Researcher: The surface this minibinder covers is a patch of loops and neighbouring strands on a Cupin type-2 domain-containing protein, with glycines and prolines in the loops and basic side chains on the strands.

The target sequence is: MTIIDFNSLASNKLQAWKSSVVGRVGAANIKVLRMDGQPYAEETHDYNEALLVIDGKLLLRVEGRKIIVESGQMYLALAGTPHSVLPGSYGSLVIIDV

The 86-residue starting binder is: MNFAVVEATPEEEAYMRLMYRYFRRNSPEYARAMANGDVRIMERLLRSFRNHPEAWLEVFREDAEEEARDRAASGGGAADDDDALR

Backbone model:
Amino acid sequence: MTIIDFNSLASNKLQAWKSSVVGRVGAANIKVLRMDGQPYAEETHDYNEALLVIDGKLLLRVEGRKIIVESGQMYLALAGTPHSVLPGSYGSLVIIDV
Amino acid sequence: MNFAVVEATPEEEAYMRLMYRYFRRNSPEYARAMANGDVRIMERLLRSFRNHPEAWLEVFREDAEEEARDRAASGGGAADDDDALR
């Protein structure tokens, strides 16, 4: 039996912005992390990365534009798209990638 | 904001006031935590600034530009700058 409580898992993580794999569906990893308001450097991946906000808010800079991802929303960062985390993101973030 | 909960220089306090302004627009939960003197949040923000001052300064610049842009957009032909009256 596997019920995954993302908010509990995220809030219990000792380090913010360190993801843990909590499950897999096919080739996809489901990861959780805690956001603590600190900025995070720009990244670009050669795969798609889903950024799903379970609780709180994720503030992104994508190609010079600010994007706000609210609780219950997901931003799909397509392969090759640079993105960085602006200060002020908080709460629980689920990452779905490969 | 209650700076007595952290050891910040006067210059650092000025930058933390800019953080508060940024957060009021972009992350009200963080703005509220700063206003309430949440020591954990205040210490994290001060440390973040000391470790990444240029990243924060860019954020402050962009926020000021965005605020000016939003004011102009909300006014349409009656933007908040002096040019709306020319």
């Amino acid at each position: 039996m596997t019920i995954i409580d993302f908010n509990s898992l995220a809030s219990n993580k000792l380090q913010a912005w360190k993801s843990s794999v909590v499950g897999r569906v096919g080739a996809a990893n489901i990861k959780v992390l805690r956001m603590d308001g600190q900025p995070y450097a720009e990244e670009t991946h050669d795969y798609n990365e889903a950024l799903l906000v379970i609780d709180g808010k994720l503030l992104l800079r994508v190609e010079g534009r600010k994007i706000i991802v609210e609780s219950g929303q997901m931003y799909l960062a397509l392969a090759g798209t640079p993105h960085s985390v602006l200060p002020g993101s908080y709460g629980s973030l689920v990452i779905i990638d490969v | 904001m209650n700076f007595a909960v952290v050891e910040a220089t006067p210059e650092e306090e000025a930058y933390m006031r800019l953080m508060y302004r940024y957060f009021r627009r972009n992350s009200p939960e963080y703005a509220r935590a700063m206003a309430n003197g949440d020591v954990r949040i205040m210490e994290r923000l001060l440390r973040s600034f000391r470790n990444h001052p240029e990243a924060w300064l860019e954020v402050f610049r962009e926020d000021a530009e965005e605020e000016a842009r939003d004011r102009a957009a909300s006014g349409g032909g009656a933007a908040d700058d002096d040019d709306a009256l020319r």

Modeller: Every structure and binding effect here comes from computed models of the complex, with nothing measured.

Researcher: In helix 2, binder Tyr30 hydrogen-bonds to the backbone of target Asp36 and rests against Gly37 and Tyr90. What does Y30L do?

Modeller: It is predicted to stabilize the complex greatly, and this variant becomes the parent sequence. Leu30 lies against target Gly88 and Tyr90, while binder Trp56 gains contact with target Pro39. A smaller hydrophobic side chain may fit well enough to outweigh the lost hydrogen bond.

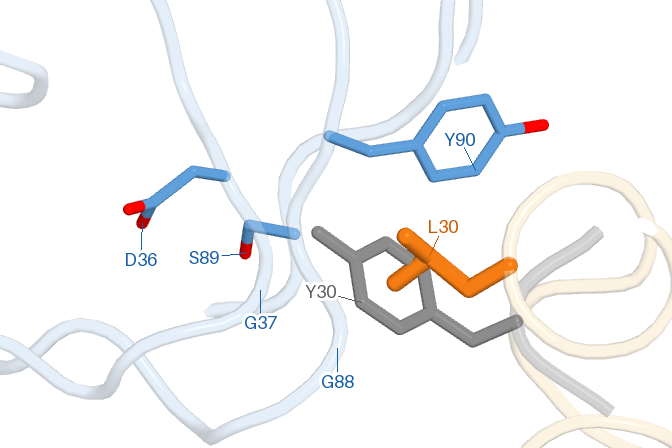
Y30L, with the old side chain gray, the new one orange, and target residues including Asp36, Gly88 and Tyr90 blue. Each close-up shows one of several predicted models, with close polar atoms joined by dashes; the discussion ignores those that don't recur across predictions.

Researcher: Binder Ser27, in a loop, hydrogen-bonds to the target's Gly88 backbone and touches Gly88 and Tyr90. What about S27I?

Modeller: The variant is expected to be a much weaker binder, and it has no reliable placement on the target. Isoleucine cannot donate a side-chain hydrogen bond, and its branching may crowd the loop.

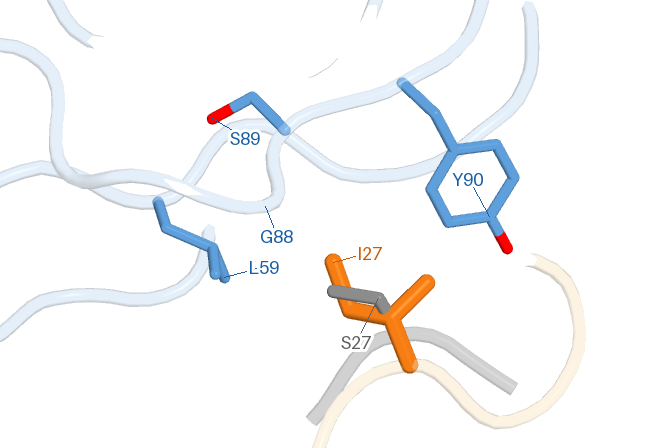
S27I beside target Leu59, Gly88 and Tyr90.

Researcher: And A55Y, where the binder's helix 4 alanine touches target Pro39?

Modeller: That is predicted to bind worse. Tyr55 finds no lasting partner, and binder His52 loses Pro39, although binder Phe23 picks up target Pro87. The ring is probably too large for the space.

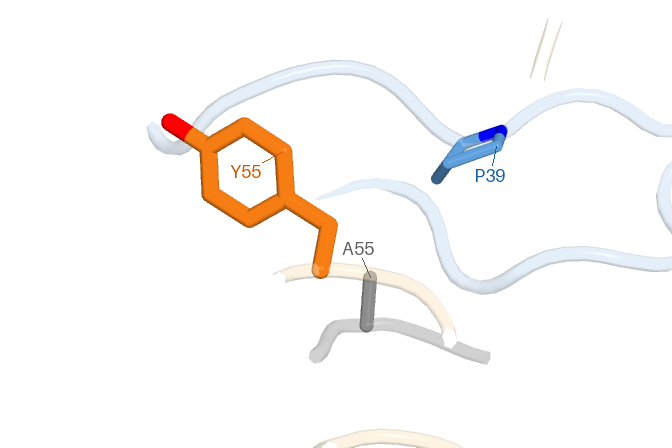
A55Y beside target Pro39.

Researcher: What if S27M replaces the serine bonded to target Gly88?

Modeller: The mutation is predicted to destabilize the complex severely, leaving its arrangement uncertain. Methionine is flexible and unbranched, so the problem it shares with isoleucine may be the missing hydrogen bond.

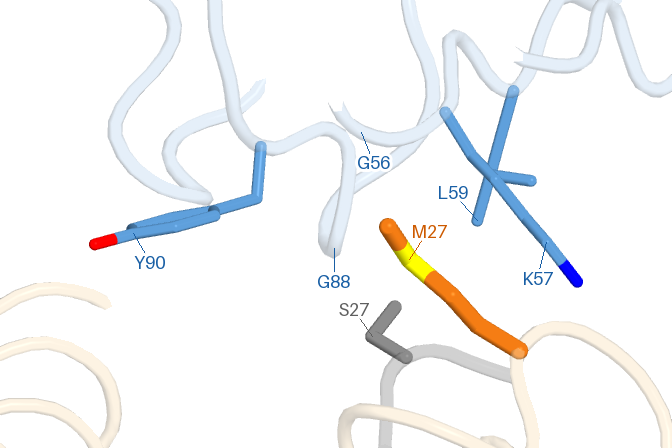
S27M near target Lys57, Leu59, Gly88 and Tyr90.

Researcher: Binder Glu62 in helix 4 forms a salt bridge with target Arg61. How does E62Q fare?

Modeller: It is predicted to bind far worse, and no trustworthy binding geometry emerges. Glutamine keeps the size but removes the charge, which suggests that attraction to Arg61 helps position the binder.

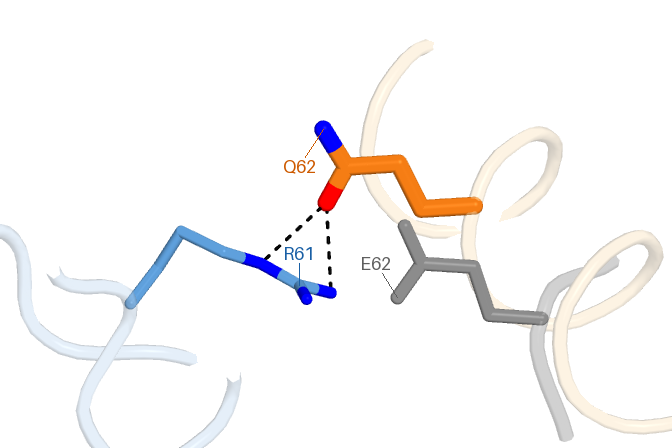
E62Q beside target Arg61.

Researcher: On that helix, Trp56 touches target Pro39 and Pro87, and Val59 touches Pro87. What happens with W56I and V59I together?

Modeller: The expected result is a weaker binder. Ile56 keeps only Pro39, while Ile59 adds target Leu86. Binder His52 and Ala55 lose Pro39, and binder Arg25 approaches the similarly charged target Lys66, despite some contact gains elsewhere. Tryptophan may span the prolines better, but the two effects cannot be separated.

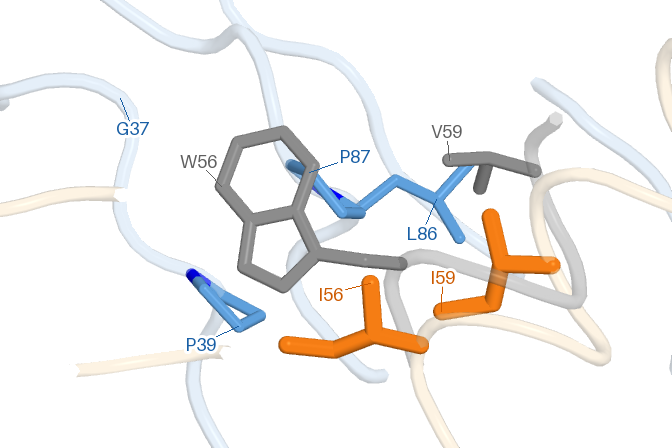
W56I and V59I with target Pro39, Leu86 and Pro87.

Researcher: Further along helix 4, Glu66 makes a salt bridge to target Lys66. What follows from E66N?

Modeller: Predicted binding is essentially unchanged, so the parent sequence stays. Asn66 has no persistent target contact, suggesting that this bridge contributes little, as is common for charge pairs exposed to water.

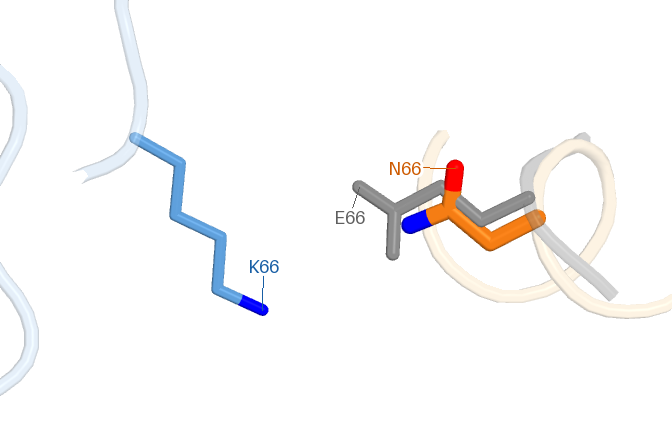
E66N beside target Lys66.

Researcher: Consider F23L with D63T. Binder Phe23 in helix 1 lies on target Gly88, while Asp63 in helix 4 has no regular target partner.

Modeller: The pair is predicted to bind far better, and both mutations enter the parent sequence. Leu23 only grazes Gly88, and Thr63 stays unengaged. Binder Glu29 gains a hydrogen bond to target Tyr90, while binder Trp56 loses target Pro39. These contacts do not explain so large a gain, and neither mutation can take sole credit.

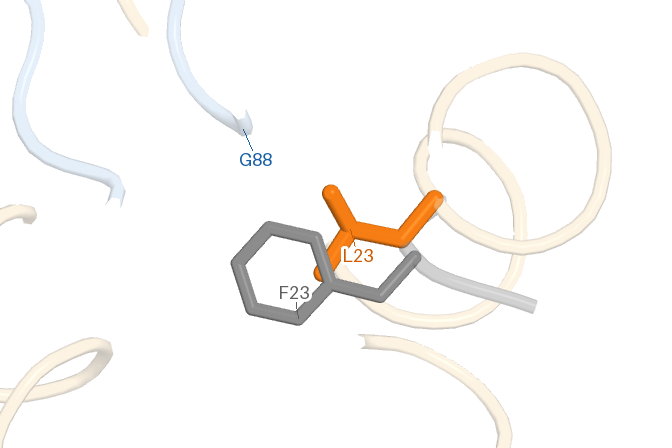
F23L beside target Gly88.

Researcher: Binder Ser48 in helix 3 touches target Gln38, and binder Ala55 touches target Pro39. How about S48R plus A55W?

Modeller: Together they are predicted to destabilize the complex substantially. Arg48 contacts Gln38 and Pro39 and hydrogen-bonds to the Pro39 backbone, and Trp55 also meets Pro39. However, the binder shifts and its His52 loses that proline. The added bulk may displace it from a better fit.

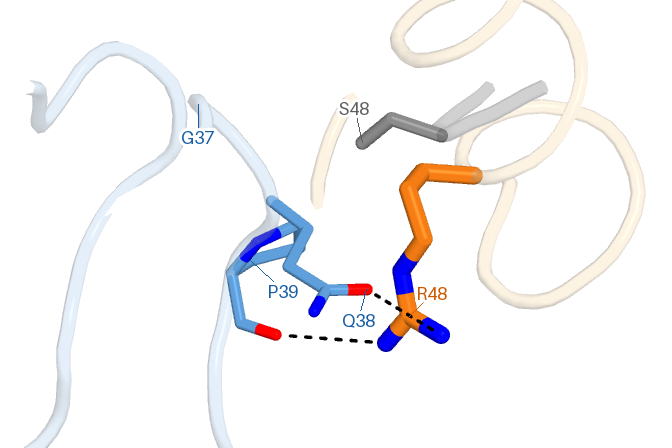
S48R with target Gly37, Gln38 and Pro39.

Researcher: E43R reverses a helix 3 charge that has no consistent target contact. What is the effect?

Modeller: The variant is expected to bind about as well, and it is not carried forward. Arg43 does not engage the target either, which probably explains the tolerance.

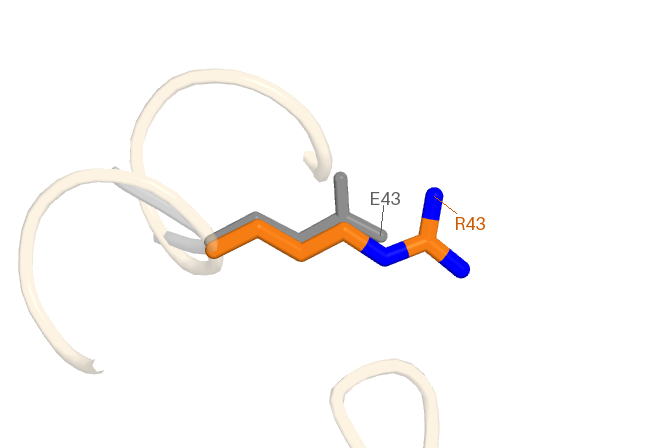
E43R, with no target residue near enough to draw.

Researcher: And S48H with E66Q, changing the binder's partners for target Gln38 and Lys66?

Modeller: A far weaker binder is expected, with no dependable docking position. Since losing the Glu66 charge is tolerated in E66N, suspicion falls on histidine's bulk, though this variant does not isolate it.

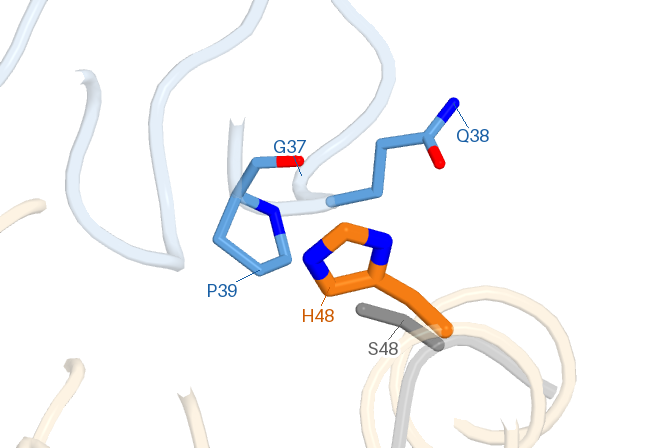
S48H, laid onto the parent sequence's pose, near target Gly37, Gln38 and Pro39.

Researcher: What about V59M with E62Q, where the binder meets target Pro87 and pairs with target Arg61?

Modeller: This combination is predicted to bind worse. Met59 reaches target Leu86 and Pro87, and Gln62 hydrogen-bonds to Arg61, probably a poor substitute for the salt bridge. The loss is milder than with E62Q alone, but the parent sequence also differs, so methionine need not be the reason.

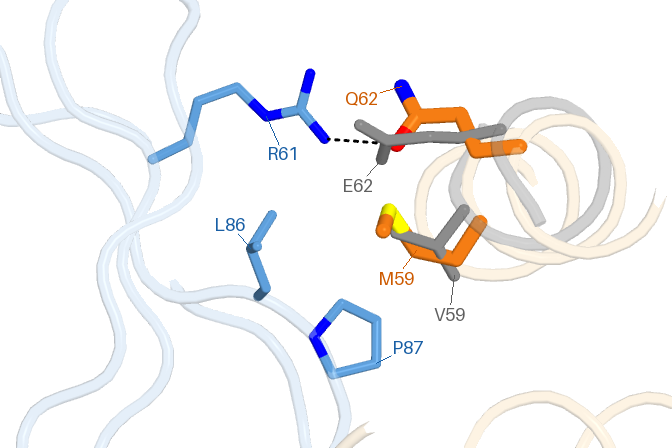
V59M and E62Q with target Arg61, Leu86 and Pro87.

Researcher: Binder Ala72 in helix 4 makes no sustained contact with the target. What does A72R bring?

Modeller: No appreciable change in predicted stability, so alanine stays. Arg72 likewise appears to lie outside the interface.

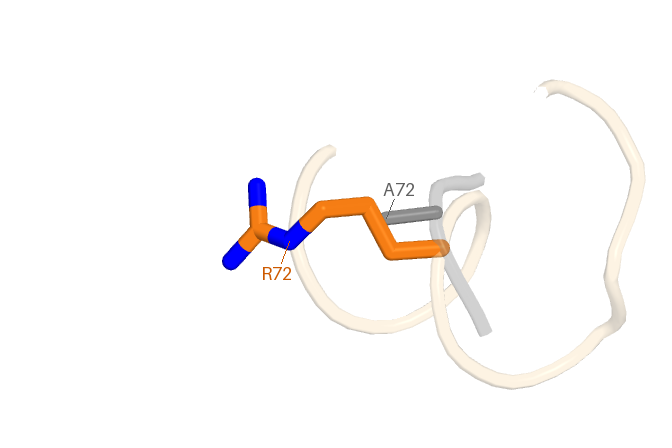
A72R, with no target residue within drawing range.

Researcher: N2A changes a binder loop residue with no target partner, and E58D shortens a helix 4 glutamate that just brushes target Arg61. How do they do together?

Modeller: Modelled binding stays about level, and neither is kept. Asp58 loses that light contact, while binder Asn26 settles against target Lys66. Both mutated positions seem peripheral.

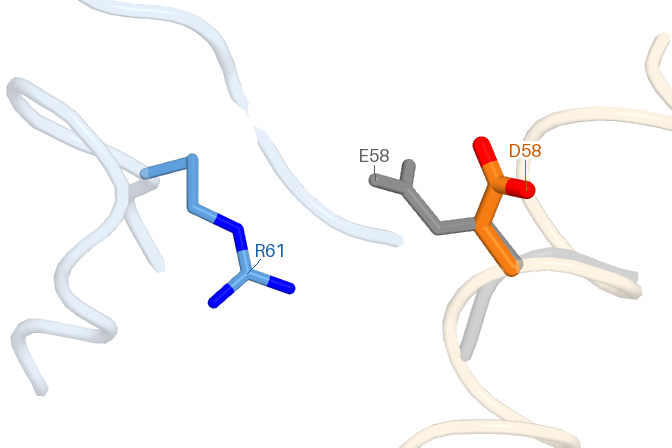
E58D near target Arg61.

Researcher: Binder Ser27 still touches target Gly88 and bonds to its backbone. What does S27N give?

Modeller: It is expected to be a stronger binder and becomes the parent sequence. Asn27 preserves the hydrogen bond and reaches target Lys57. Target Tyr90 loses binder Glu29 but gains packing from Ile41 and a hydrogen bond from Arg44, and binder Asn26 leans on target Lys66. Unlike isoleucine or methionine, asparagine adds reach while remaining a hydrogen-bond donor, which plausibly accounts for the difference.

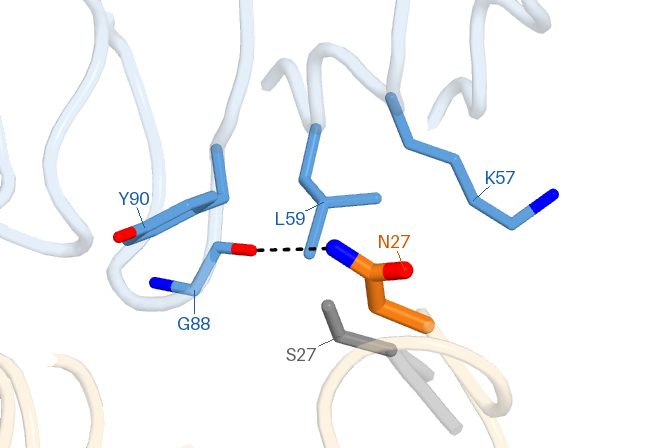
S27N with target Lys57, Leu59, Gly88 and Tyr90.

Researcher: Binder Arg44 in helix 3 touches and hydrogen-bonds to target Tyr90, but sits near the positive target Arg34. What about R44W?

Modeller: It is predicted to destabilize the complex. Trp44 still touches Tyr90 without the hydrogen bond, and binder Ser48 loses its bond to the target's Gly37 backbone. Those polar contacts seem to be worth more than relief from charge repulsion.

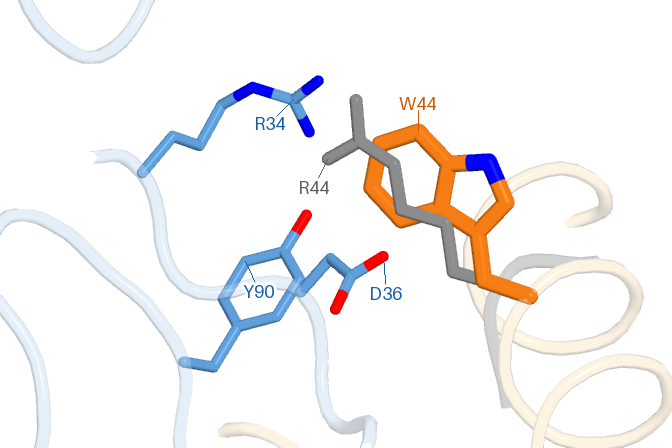
R44W near target Arg34, Asp36 and Tyr90.

Researcher: Which design ranks highest overall?

Modeller: The one carrying F23L, S27N, Y30L and D63T. It is predicted to bind far better than the start, with a confidently modelled interface.

Its sequence is: MNFAVVEATPEEEAYMRLMYRYLRRNNPELARAMANGDVRIMERLLRSFRNHPEAWLEVFRETAEEEARDRAASGGGAADDDDALR

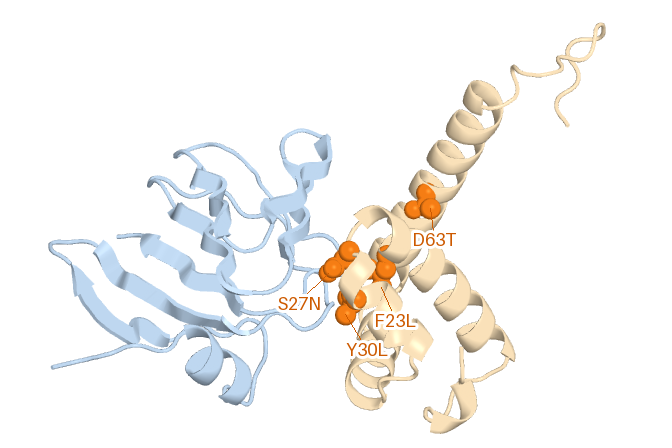
The whole final complex, with the target pale blue, the binder pale orange and side chains that differ from the start as orange spheres.

Researcher: What does this target want from a binder?

Modeller: The predictions favor a close fit to its loops. On the binder, that means a compact hydrogen-bond donor at 27 for target Gly88, leucine at 30 against target Gly88 and Tyr90, and arginine at 44 bonding to that tyrosine. Binder Tyr22, Trp56 and Val59 cover target Pro87, while small residues at 48 and 55, alongside His52, suit the target's Gly37 to Pro39 stretch. A negative charge at 62 is favored opposite target Arg61, whereas the one at 66 appears dispensable. Binder Leu23 and Thr63 are supported only as a pair.

The predictions argue against hydrophobic replacements at 27, bulky side chains at 48 or 55, neutralizing Glu62, and trading Arg44 for tryptophan.